# Shaping a Minibinder for a Phytocyanin Domain

The target is a phytocyanin domain-containing protein from Jatropha curcas.

Target sequence: MALQNTAALLIFTGITFCAASVSSKTVYTVGDSDGWHLNVDYDRWTADKHFFVGDILIFNYDQDYHNVLLVKNQNFLSCDGSSPNSSYASGHDSITLTSEGDFFFICGFPGHCEAGQKLFIQVEDAETVLPNSEPYPDEW

Starting binder sequence: QQLQQQLLQQGGQITAEQLKEQIREFRPAVARGRPESVFIDVDNVNFKGMTREDFVEILRMLEEIAETAGPEARKLVDFYMRRIRFRYRRAHRQ

Backbone model:
């Protein structure tokens, strides 16, 4: 189904105003076919995406050589994986985005984060973004 | 819940003028090739109290730094600009 529930059941014109106060969850495979590796440009990977509360990130990697660490801003900038907020090492991690804000992921294996294995995303709450209008207000 | 609770919010609020001062210190650090030597404390900025004029000026200051930055420093400048735009928009959504 292209749209979740008549979302709109709710709103405009007809159902009427509200178009879509609710959108489908989106499942993102981090890095797409490149997966979670060194020397992948994750800033480019994120650039055409919008992450919302309820979306799911999937990290695919060889668990013998990589992991996924959720870290704070400072630790992301310094590639310091010694005190992560959360740690994943299954080789196929499914992580639901449960709150809005800035989130930072690195690989904790030596040298990997420094070689670009780090991901920064910004998560919005769909309930607070104008449905079907411009994704961003003018001028910003 | 794996993403619950980013432990990033701390006390104290940084004003727009204090953020501009951090950016002014960041400029020569970028010019010296040592952008990591200056930390811009975006997490503690009071974006709700920031005027649109200050927001635009802050982004302009960072864009000017980016124009002369090397590739690695440019990534860090872009990182700060992304965070500042996001935080401002959230604080001012209508």
């Amino acid at each position: 189904m292209a749209l979740q529930n008549t979302a709109a059941l709710l709103i405009f014109t007809g159902i009427t105003f509200c178009a879509a106060s609710v959108s489908s969850k989106t499942v993102y495979t981090v890095g797409d076919s490149d997966g979670w590796h060194l020397n992948v440009d994750y800033d480019r990977w994120t650039a055409d995406k919008h992450f919302f509360v309820g979306d799911i990130l999937i990290f695919n990697y060889d668990q013998d050589y990589h992991n996924v660490l959720l870290v704070k801003n400072q630790n992301f900038l310094s590639c310091d994986g010694s005190s992560p907020n959360s740690s994943y090492a299954s080789g196929h991690d499914s992580i639901t985005l449960t709150s809005e804000g800035d989130f930072f992921f690195i690989c904790g294996f030596p040298g990997h984060c420094e070689a670009g294995q780090k991901l920064f995303i910004q998560v919005e709450d769909a309930e607070t973004v104008l449905p079907n209008s411009e994704p961003y207000p003018d001028e910003w | 819940q794996q993403l619950q609770q980013q432990l990033l919010q701390q006390g104290g609020q940084i004003t727009a003028e204090q953020l501009k001062e951090q950016i002014r210190e960041f400029r020569p650090a970028v010019a010296r090739g040592r952008p990591e030597s200056v930390f811009i404390d975006v997490d503690n900025v009071n974006f709700k109290g920031m005027t649109r004029e200050d927001f635009v000026e802050i982004l302009r200051m960072l864009e000017e730094i980016a124009e002369t930055a090397g590739p690695e420093a440019r990534k860090l400048v872009d990182f700060y600009m992304r965070r500042i735009r996001f935080r401002y928009r959230r604080a001012h959504r209508q």

Every structure and outcome here is a computed prediction, and none comes from a laboratory measurement.

## Round 1

The binder receives three swaps: Gln6 to Phe, Leu8 to Phe and Phe79 to Leu. Only Phe79, in helix 4, has lasting contact with the target, resting against its Phe76, Leu77, Phe104 and Phe120.

Predicted binding is greatly reduced, so the starting sequence remains the working design. The binder moves, and Leu79 no longer reaches the target's Phe104, while the new phenylalanines find no partner. Leucine may be too small for this largely aromatic patch.

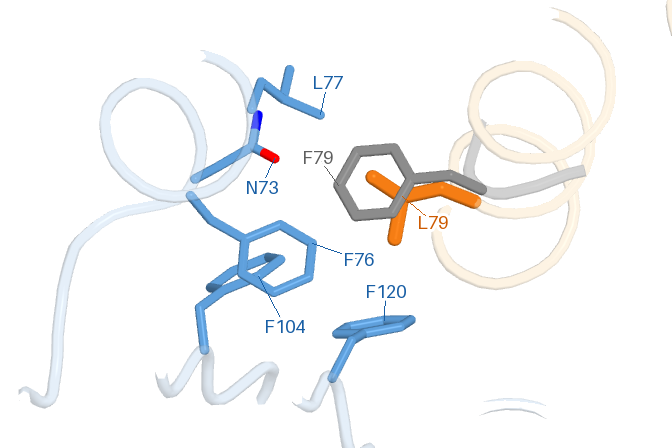
Phe79 to Leu near the target's Phe76, Leu77, Phe104 and Phe120, with the old side chain gray, the new one orange and target residues blue. Dashes in these pictures mark polar contacts in a single prediction; the text follows the consensus of the predictions, so the two can differ.

## Round 2

The swaps are Gln10 to Ala, Phe39 to Tyr and Arg83 to Leu. Gln10 is off the interface, and Phe39, in a loop, leans on the target's Gln74. Arg83, in helix 4, forms a salt bridge with the target's Asp102 and lies against its Phe104 and Phe120.

The calculation favors this variant, which becomes the working design. Tyr39 adds a hydrogen bond to Gln74, and Leu83 touches the same residues as arginine, without the salt bridge. The binder's Leu76 and Tyr80 also gain contact with the target's Leu77. Both the added hydroxyl and a nonpolar side chain beside the aromatic rings may help.

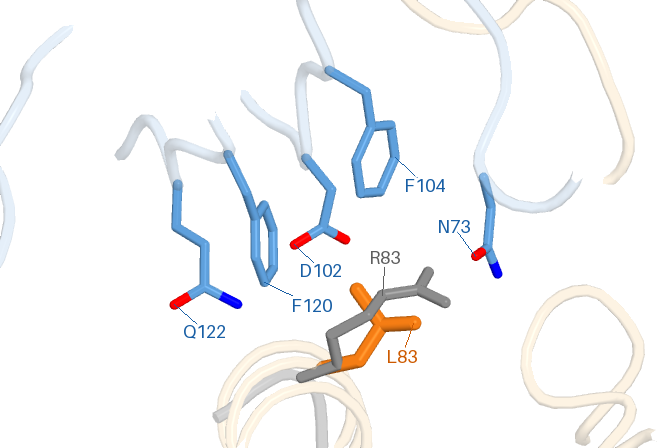
Arg83 to Leu beside the target's Asp102, Phe104 and Phe120.

## Round 3

Helix 4 takes Arg82 to Tyr, Arg89 to Val and Arg90 to Leu. Arg82 forms a salt bridge with the target's Asp43 and hydrogen bonds to its Phe120 backbone and Gln122. Arg89 lies against the target's Tyr136, and Arg90 pairs with its Glu100.

The variant is strongly disfavored by the calculation, which cannot place it reliably on the target. Neutral side chains cannot make either salt bridge, a plausible cause.

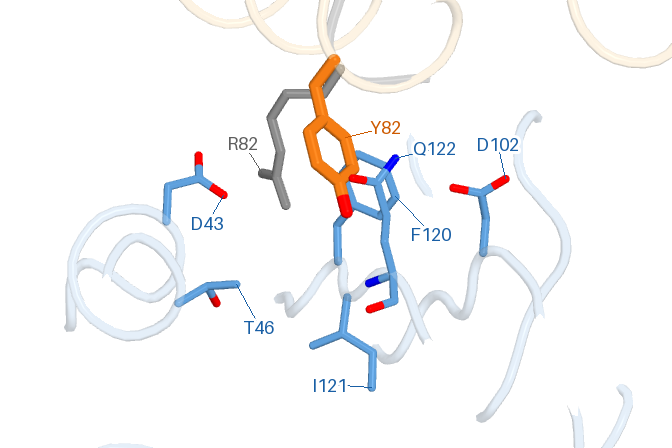
Arg82 to Tyr, with the variant laid onto the earlier pose near the target's Asp43, Phe120 and Gln122.

## Round 4

This round brings Gln22 to Leu, Val38 to Ser and Glu63 to Lys. The first two positions have no regular partner, while Glu63, in helix 3, grazes the target's Trp140.

Predicted binding is essentially unchanged, and the working design stays. Lys63 settles against Trp140, and the repositioned binder gains contacts through Tyr39 but loses a hydrogen bond from Arg93 to the target's Thr128. These small differences may cancel.

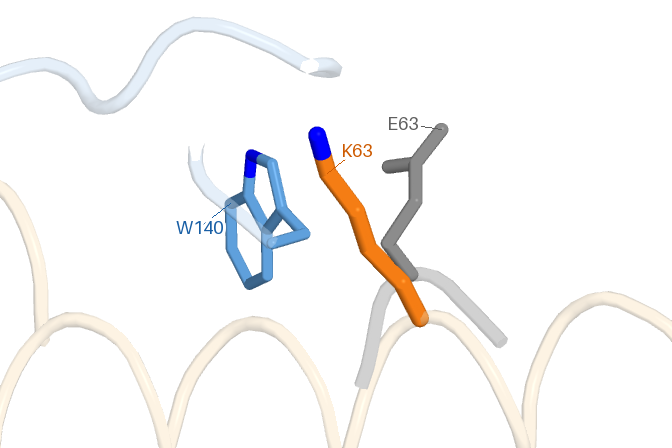
Glu63 to Lys next to the target's Trp140.

## Round 5

The binder takes Gln6 to Leu, Leu83 to Gly and Arg85 to Phe. Gln6 is outside the interface, Leu83 covers the target's Asp102, Phe104 and Phe120, and Arg85 brushes its Trp140.

Predicted binding falls sharply, and the swaps are dropped. Phe85 gains contact with the target's Pro137 and Trp140, but Gly83 leaves the phenylalanines, and Arg82 loses its hydrogen bond to the Phe120 backbone. Glycine probably leaves a gap and may also loosen the helix.

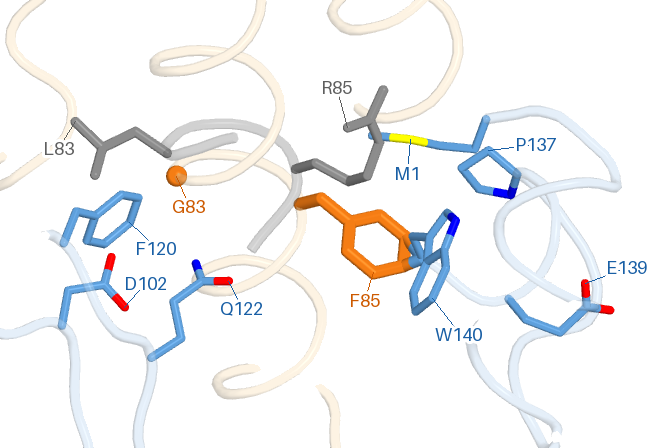
Leu83 to Gly and Arg85 to Phe among the target's Asp102, Phe120, Pro137 and Trp140.

## Round 6

Here the swaps are Phe55 to Leu, Met81 to Leu and Arg89 to Glu. Phe55, in helix 3, and Arg89 both rest on the target's Tyr136, while Met81 has no partner.

The calculation shows no real preference, so the working design is retained. The binder shifts, and none of the new side chains holds on to the target. The old contacts with Tyr136 apparently contribute little, since even a charge reversal is tolerated.

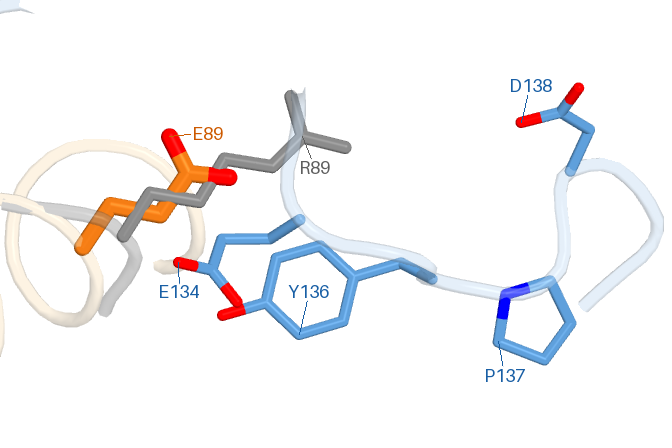
Arg89 to Glu near the target's Glu134, Tyr136 and Asp138.

## Round 7

The swaps are Leu3 to Val, Arg87 to Gln and Arg90 to Thr. Leu3 makes no lasting contact in the working design, whereas Arg87 and Arg90 form salt bridges with the target's Asp102 and Glu100, respectively.

Predicted binding is reduced, and the variant is set aside. Gln87 still hydrogen bonds to Asp102, but Thr90 only skims Glu100. A new salt bridge from Arg89 to the target's Glu124 does not seem to repay the lost charge pairs.

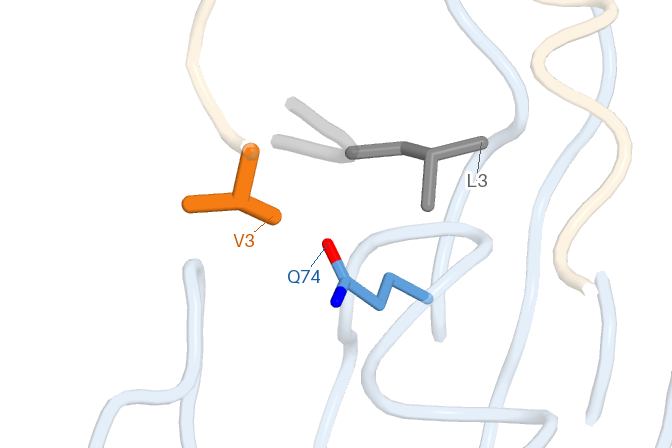
Leu3 to Val near the target's Gln74, with the old binder laid onto the new pose.

## Round 8

Next come Gln5 to Arg, Phe55 to Asn and Arg60 to Gln. Gln5 is clear of the target, Phe55 touches its Tyr136, and Arg60, in helix 3, touches its Trp140.

Predicted binding stays about level, leaving the working design in place. None of the replacements engages the target, and in the altered pose Arg89 trades Tyr136 for a salt bridge with the target's Glu124. These helix 3 contacts again look dispensable.

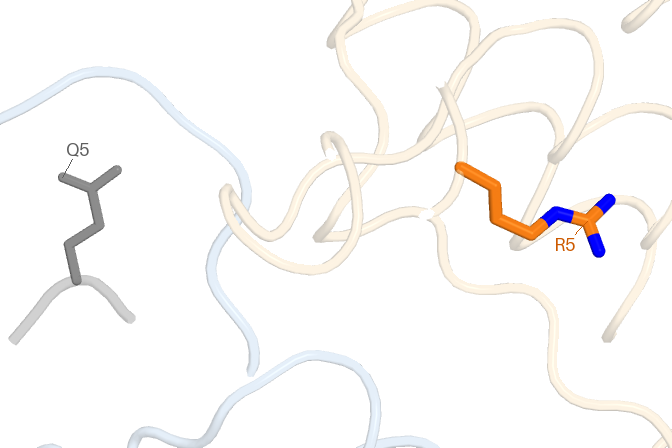
Gln5 to Arg, with the old binder laid onto the new pose and no target residue close enough to draw.

## Round 9

The binder receives Gln6 to Leu, Leu59 to Met and Arg89 to Trp. Gln6 has no partner, Leu59 in helix 3 just reaches the target's Trp140, and Arg89 lies against its Tyr136.

Predicted binding is improved, and all three swaps enter the working design. In an adjusted pose, Trp89 spreads across the target's Glu124, Pro135, Tyr136 and Pro137 and hydrogen bonds to the backbone of its Glu134 and Pro135. Met59 sits against Trp140, and the binder's Phe86 now meets Tyr136. The broad indole ring, with its hydrogen-bond donor, plausibly suits this proline-rich tail, though its share of the gain is not isolated.

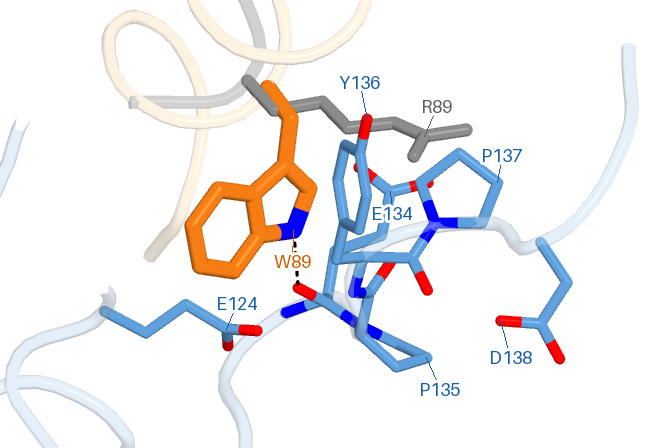
Arg89 to Trp against the target's Glu124, Glu134, Pro135, Tyr136 and Pro137.

## Round 10

The swaps are Phe26 to Tyr, Phe55 to Ala and Trp89 to Arg. Phe26 is off the interface, Phe55 now touches the target's Trp140, and Trp89 lies along the target's tail.

The calculation disfavors the variant, and it is not kept. Ala55 still meets Trp140, but Arg89 retains only the target's Tyr136, which Phe86 loses. A looser hold on the tail may contribute, as may the smaller side chain at 55.

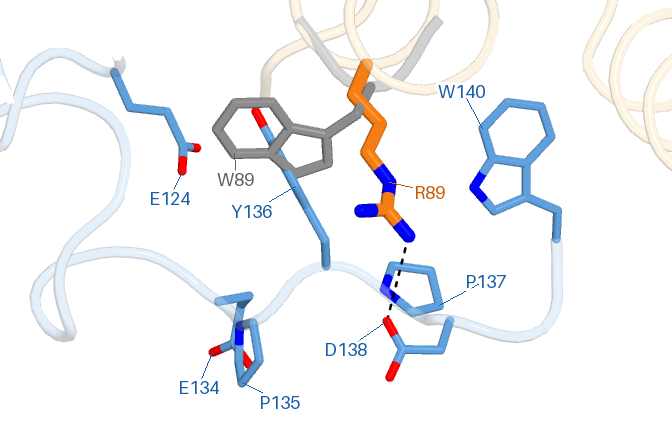
Trp89 to Arg beside the target's Glu124, Pro135, Tyr136 and Pro137.

## Round 11

This variant carries Phe86 to Val, Arg90 to Leu and Arg93 to Lys. Phe86, in helix 4, contacts the target's Gly101, Gln122, Glu124 and Tyr136. Arg90 and the loop residue Arg93 both form salt bridges with its Glu100.

Predicted binding is much reduced, with no dependable model of the complex, and the working design stands. Lysine preserves the charge at 93, so the likelier causes are the lost charge at 90 and the small, helix-unfriendly valine at 86.

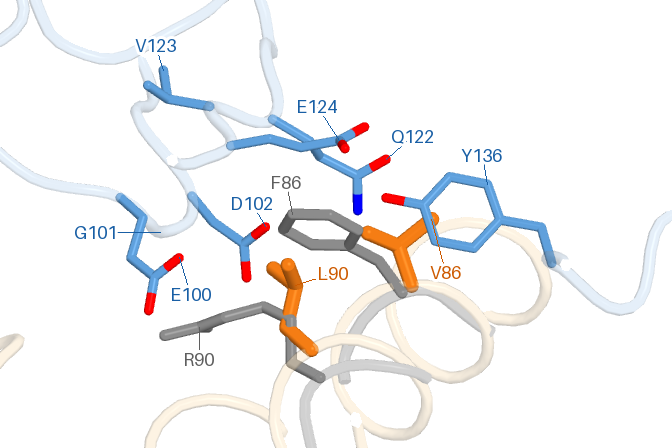
Phe86 to Val and Arg90 to Leu near the target's Glu100, Gly101, Gln122 and Glu124.

## Round 12

The binder takes Tyr39 to Phe, Arg82 to His and Leu83 to Arg. Tyr39 hydrogen bonds to the target's Gln74, Arg82 holds its Asp43, Phe120 and Gln122, and Leu83 covers its Asp102, Phe104 and Phe120.

The calculation strongly disfavors the combination, which is discarded. Phe39 cannot make the hydrogen bond, while Arg83 regains its salt bridge to Asp102. His82 only grazes the target's Gln122 and Trp140. Reversing two swaps from round 2 may cost something, and histidine is probably too short and too weakly charged to replace Arg82.

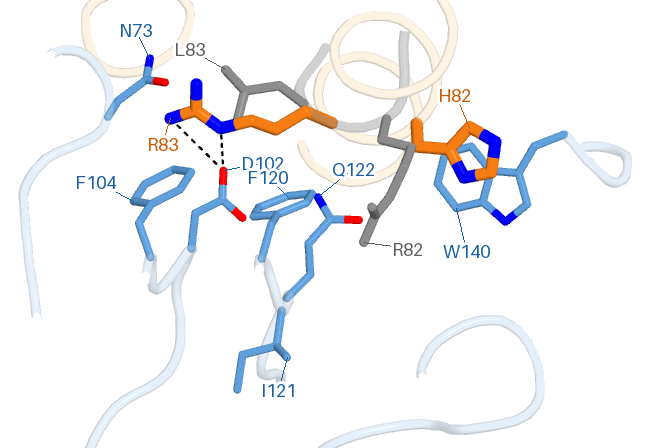
Leu83 to Arg and Arg82 to His near the target's Asp102, Phe104, Phe120 and Gln122.

## Round 13

The swaps are Met59 to Phe, Arg85 to Glu and Arg87 to Ser. Met59 touches the target's Trp140, Arg85 lies against its Tyr136 and Trp140, and Arg87 pairs with its Asp102.

A large drop in predicted binding rules the variant out. Phe59 loses contact, Glu85 touches only the target's Pro135, and Ser87 scarcely reaches Asp102. Hydrogen bonds from Tyr39 and Arg82 also disappear. Making helix 4 less positive probably suits this acidic surface poorly.

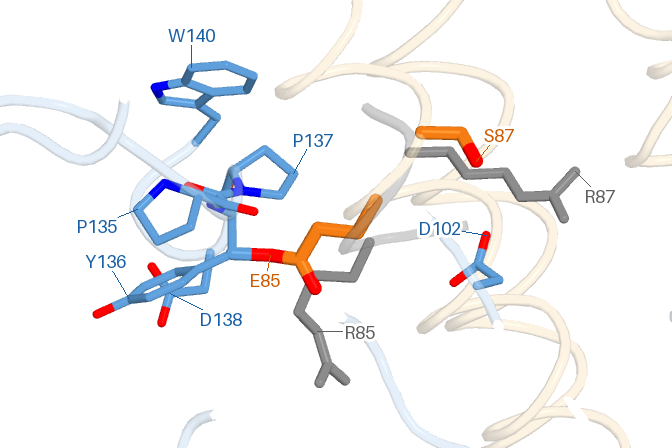
Arg85 to Glu and Arg87 to Ser near the target's Asp102, Pro135, Tyr136 and Trp140.

## Round 14

This round tries Val77 to Ala, Leu83 to Gln and Trp89 to Arg. The binder's Val77 has no partner, Leu83 sits on the target's Asp102, Phe104 and Phe120, and Trp89 contacts its Glu124 and tail.

Predicted binding is about the same, so the working design is kept. Gln83 stays against Phe120 and hydrogen bonds to the target's Asn73, while Arg89 hydrogen bonds to the backbone of its Pro135. These bonds may offset the lost packing. Trp89 is therefore not indispensable, and its removal may not fully explain round 10.

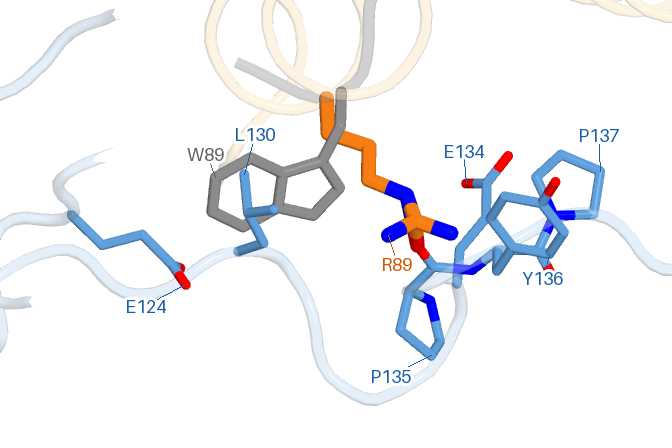
Trp89 to Arg near the target's Glu134, Pro135 and Tyr136.

## Round 15

The binder receives Phe55 to Ala, Phe79 to Leu and Tyr80 to Arg. Phe55 touches the target's Trp140, Phe79 nestles among its Asn73, Phe76, Leu77, Phe104 and Phe120, and Tyr80 leans on its Leu77.

The variant is heavily disfavored by the calculation and goes no further. Ala55 and Arg80 keep the old partners, but Leu79 loses Asn73 and Phe104, and Arg82 loses its salt bridge to the target's Asp43. As in round 1, leucine appears to underfill the patch.

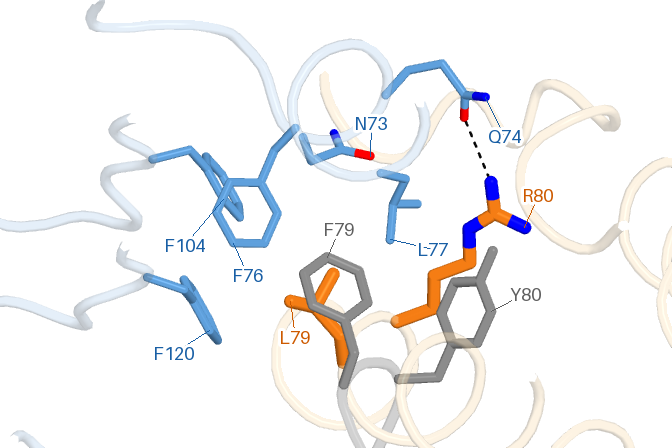
Phe79 to Leu and Tyr80 to Arg by the target's Phe76, Leu77, Phe104 and Phe120.

## Round 16

Helix 4 takes Tyr80 to Leu, Arg82 to Ile and Arg85 to Leu. Tyr80 touches the target's Leu77, Arg82 engages its Asp43, Phe120 and Gln122, and Arg85 meets its Tyr136 and Trp140.

Predicted binding is greatly reduced, no trustworthy placement emerges, and the swaps are dropped. Isoleucine can supply neither the charge nor the side-chain hydrogen bond of Arg82, a likely cause, although the other swaps may add to the loss.

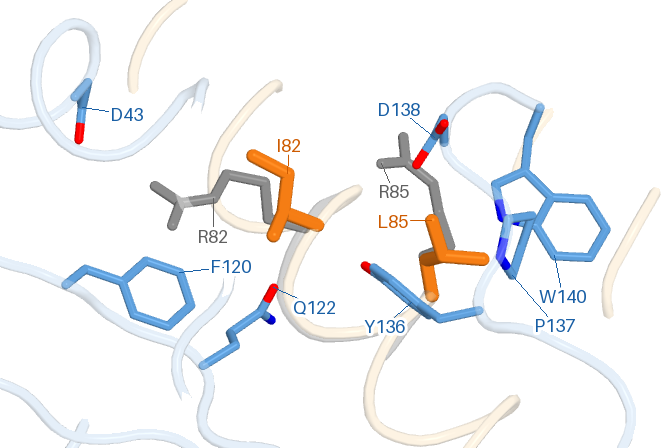
Arg85 to Leu and Arg82 to Ile, with the variant laid onto the earlier pose near the target's Asp43, Phe120, Tyr136 and Trp140.

## Round 17

The swaps are Met59 to Ile, Phe79 to Met and Tyr80 to Phe. Met59 rests on the target's Trp140, Phe79 fills the patch around its Phe104 and Phe120, and Tyr80 touches its Leu77.

The calculation favors the working design over this variant. Phe80 keeps its contact, but Ile59 leaves Trp140, Met79 misses the target's Asn73 and Phe104, and Arg82 loses its salt bridge and its bond to the Phe120 backbone. The ring at 79 may help seat neighboring polar groups as well as fill space.

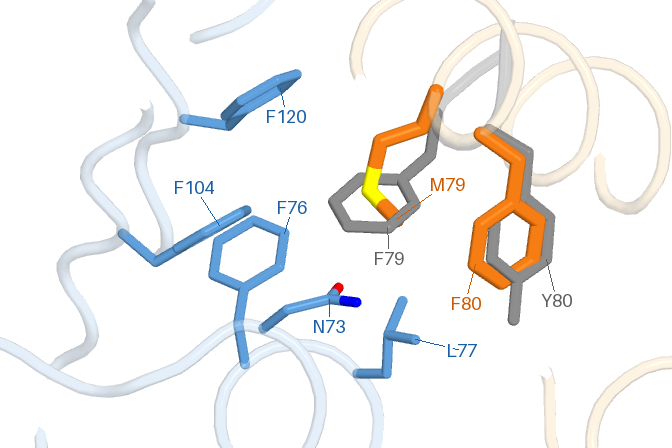
Phe79 to Met and Tyr80 to Phe beside the target's Phe76, Leu77, Phe104 and Phe120.

## Round 18

The binder takes Phe86 to Pro, Arg90 to Phe and Arg93 to His. Phe86 lies across the target's Gly101, Gln122, Glu124 and Tyr136, and both arginines pair with its Glu100.

Predicted binding drops steeply, the calculation settles on no credible complex, and the variant is rejected. Proline probably disrupts helix 4, and Glu100 is left without its positively charged partners.

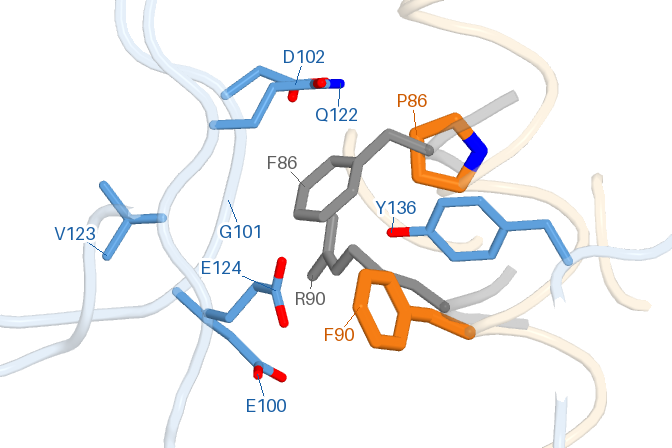
Phe86 to Pro and Arg90 to Phe near the target's Glu100, Gly101, Gln122 and Glu124.

## The resulting design

The best design overall comes from round 9. It carries Gln6 to Leu, Gln10 to Ala, Phe39 to Tyr, Leu59 to Met, Arg83 to Leu and Arg89 to Trp. Its interface is modelled with confidence, and its predicted binding is much improved over the start.

Final binder sequence: QQLQQLLLQAGGQITAEQLKEQIREFRPAVARGRPESVYIDVDNVNFKGMTREDFVEIMRMLEEIAETAGPEARKLVDFYMRLIRFRYWRAHRQ

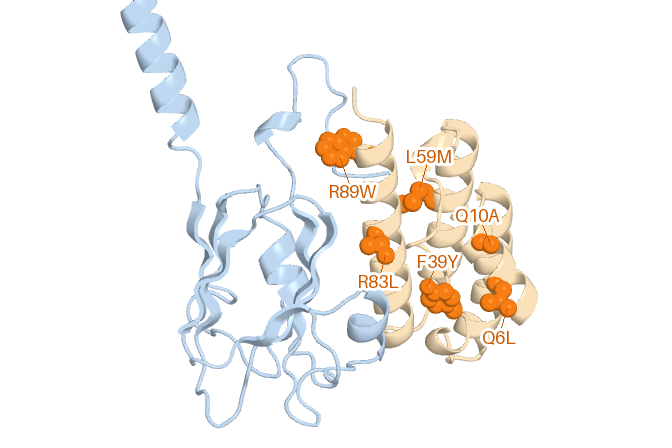
The whole final complex, with the target pale blue, the binder pale orange and side chains that differ from the start as orange spheres.

## What this target wants from a binder

Since every swap comes in a group, these preferences are inferences. The predictions favor an intact helix 4 that combines aromatic packing with positive charge. They favor phenylalanine at binder position 79, against the target's Phe76, Leu77, Phe104 and Phe120, and at 86, across its Gly101 and Gln122. Arginine is favored at 82 for the target's Asp43 and Phe120 backbone, at 85 beside its aromatic tail residues, at 87 for its Asp102, and at 90, supported by 93, for its Glu100.

Around that core, the favored designs place Tyr39 by the target's Gln74, Leu83 on its phenylalanines, and Met59 and Trp89 along its tail. Glutamine at 83 and arginine at 89 are tolerated together, and the binder's first helix contributes no lasting contact to the best design.

The predictions argue against nonaromatic side chains at 79 or 86, glycine at 83, proline within helix 4, and stripping away the arginines that face the target's acidic residues.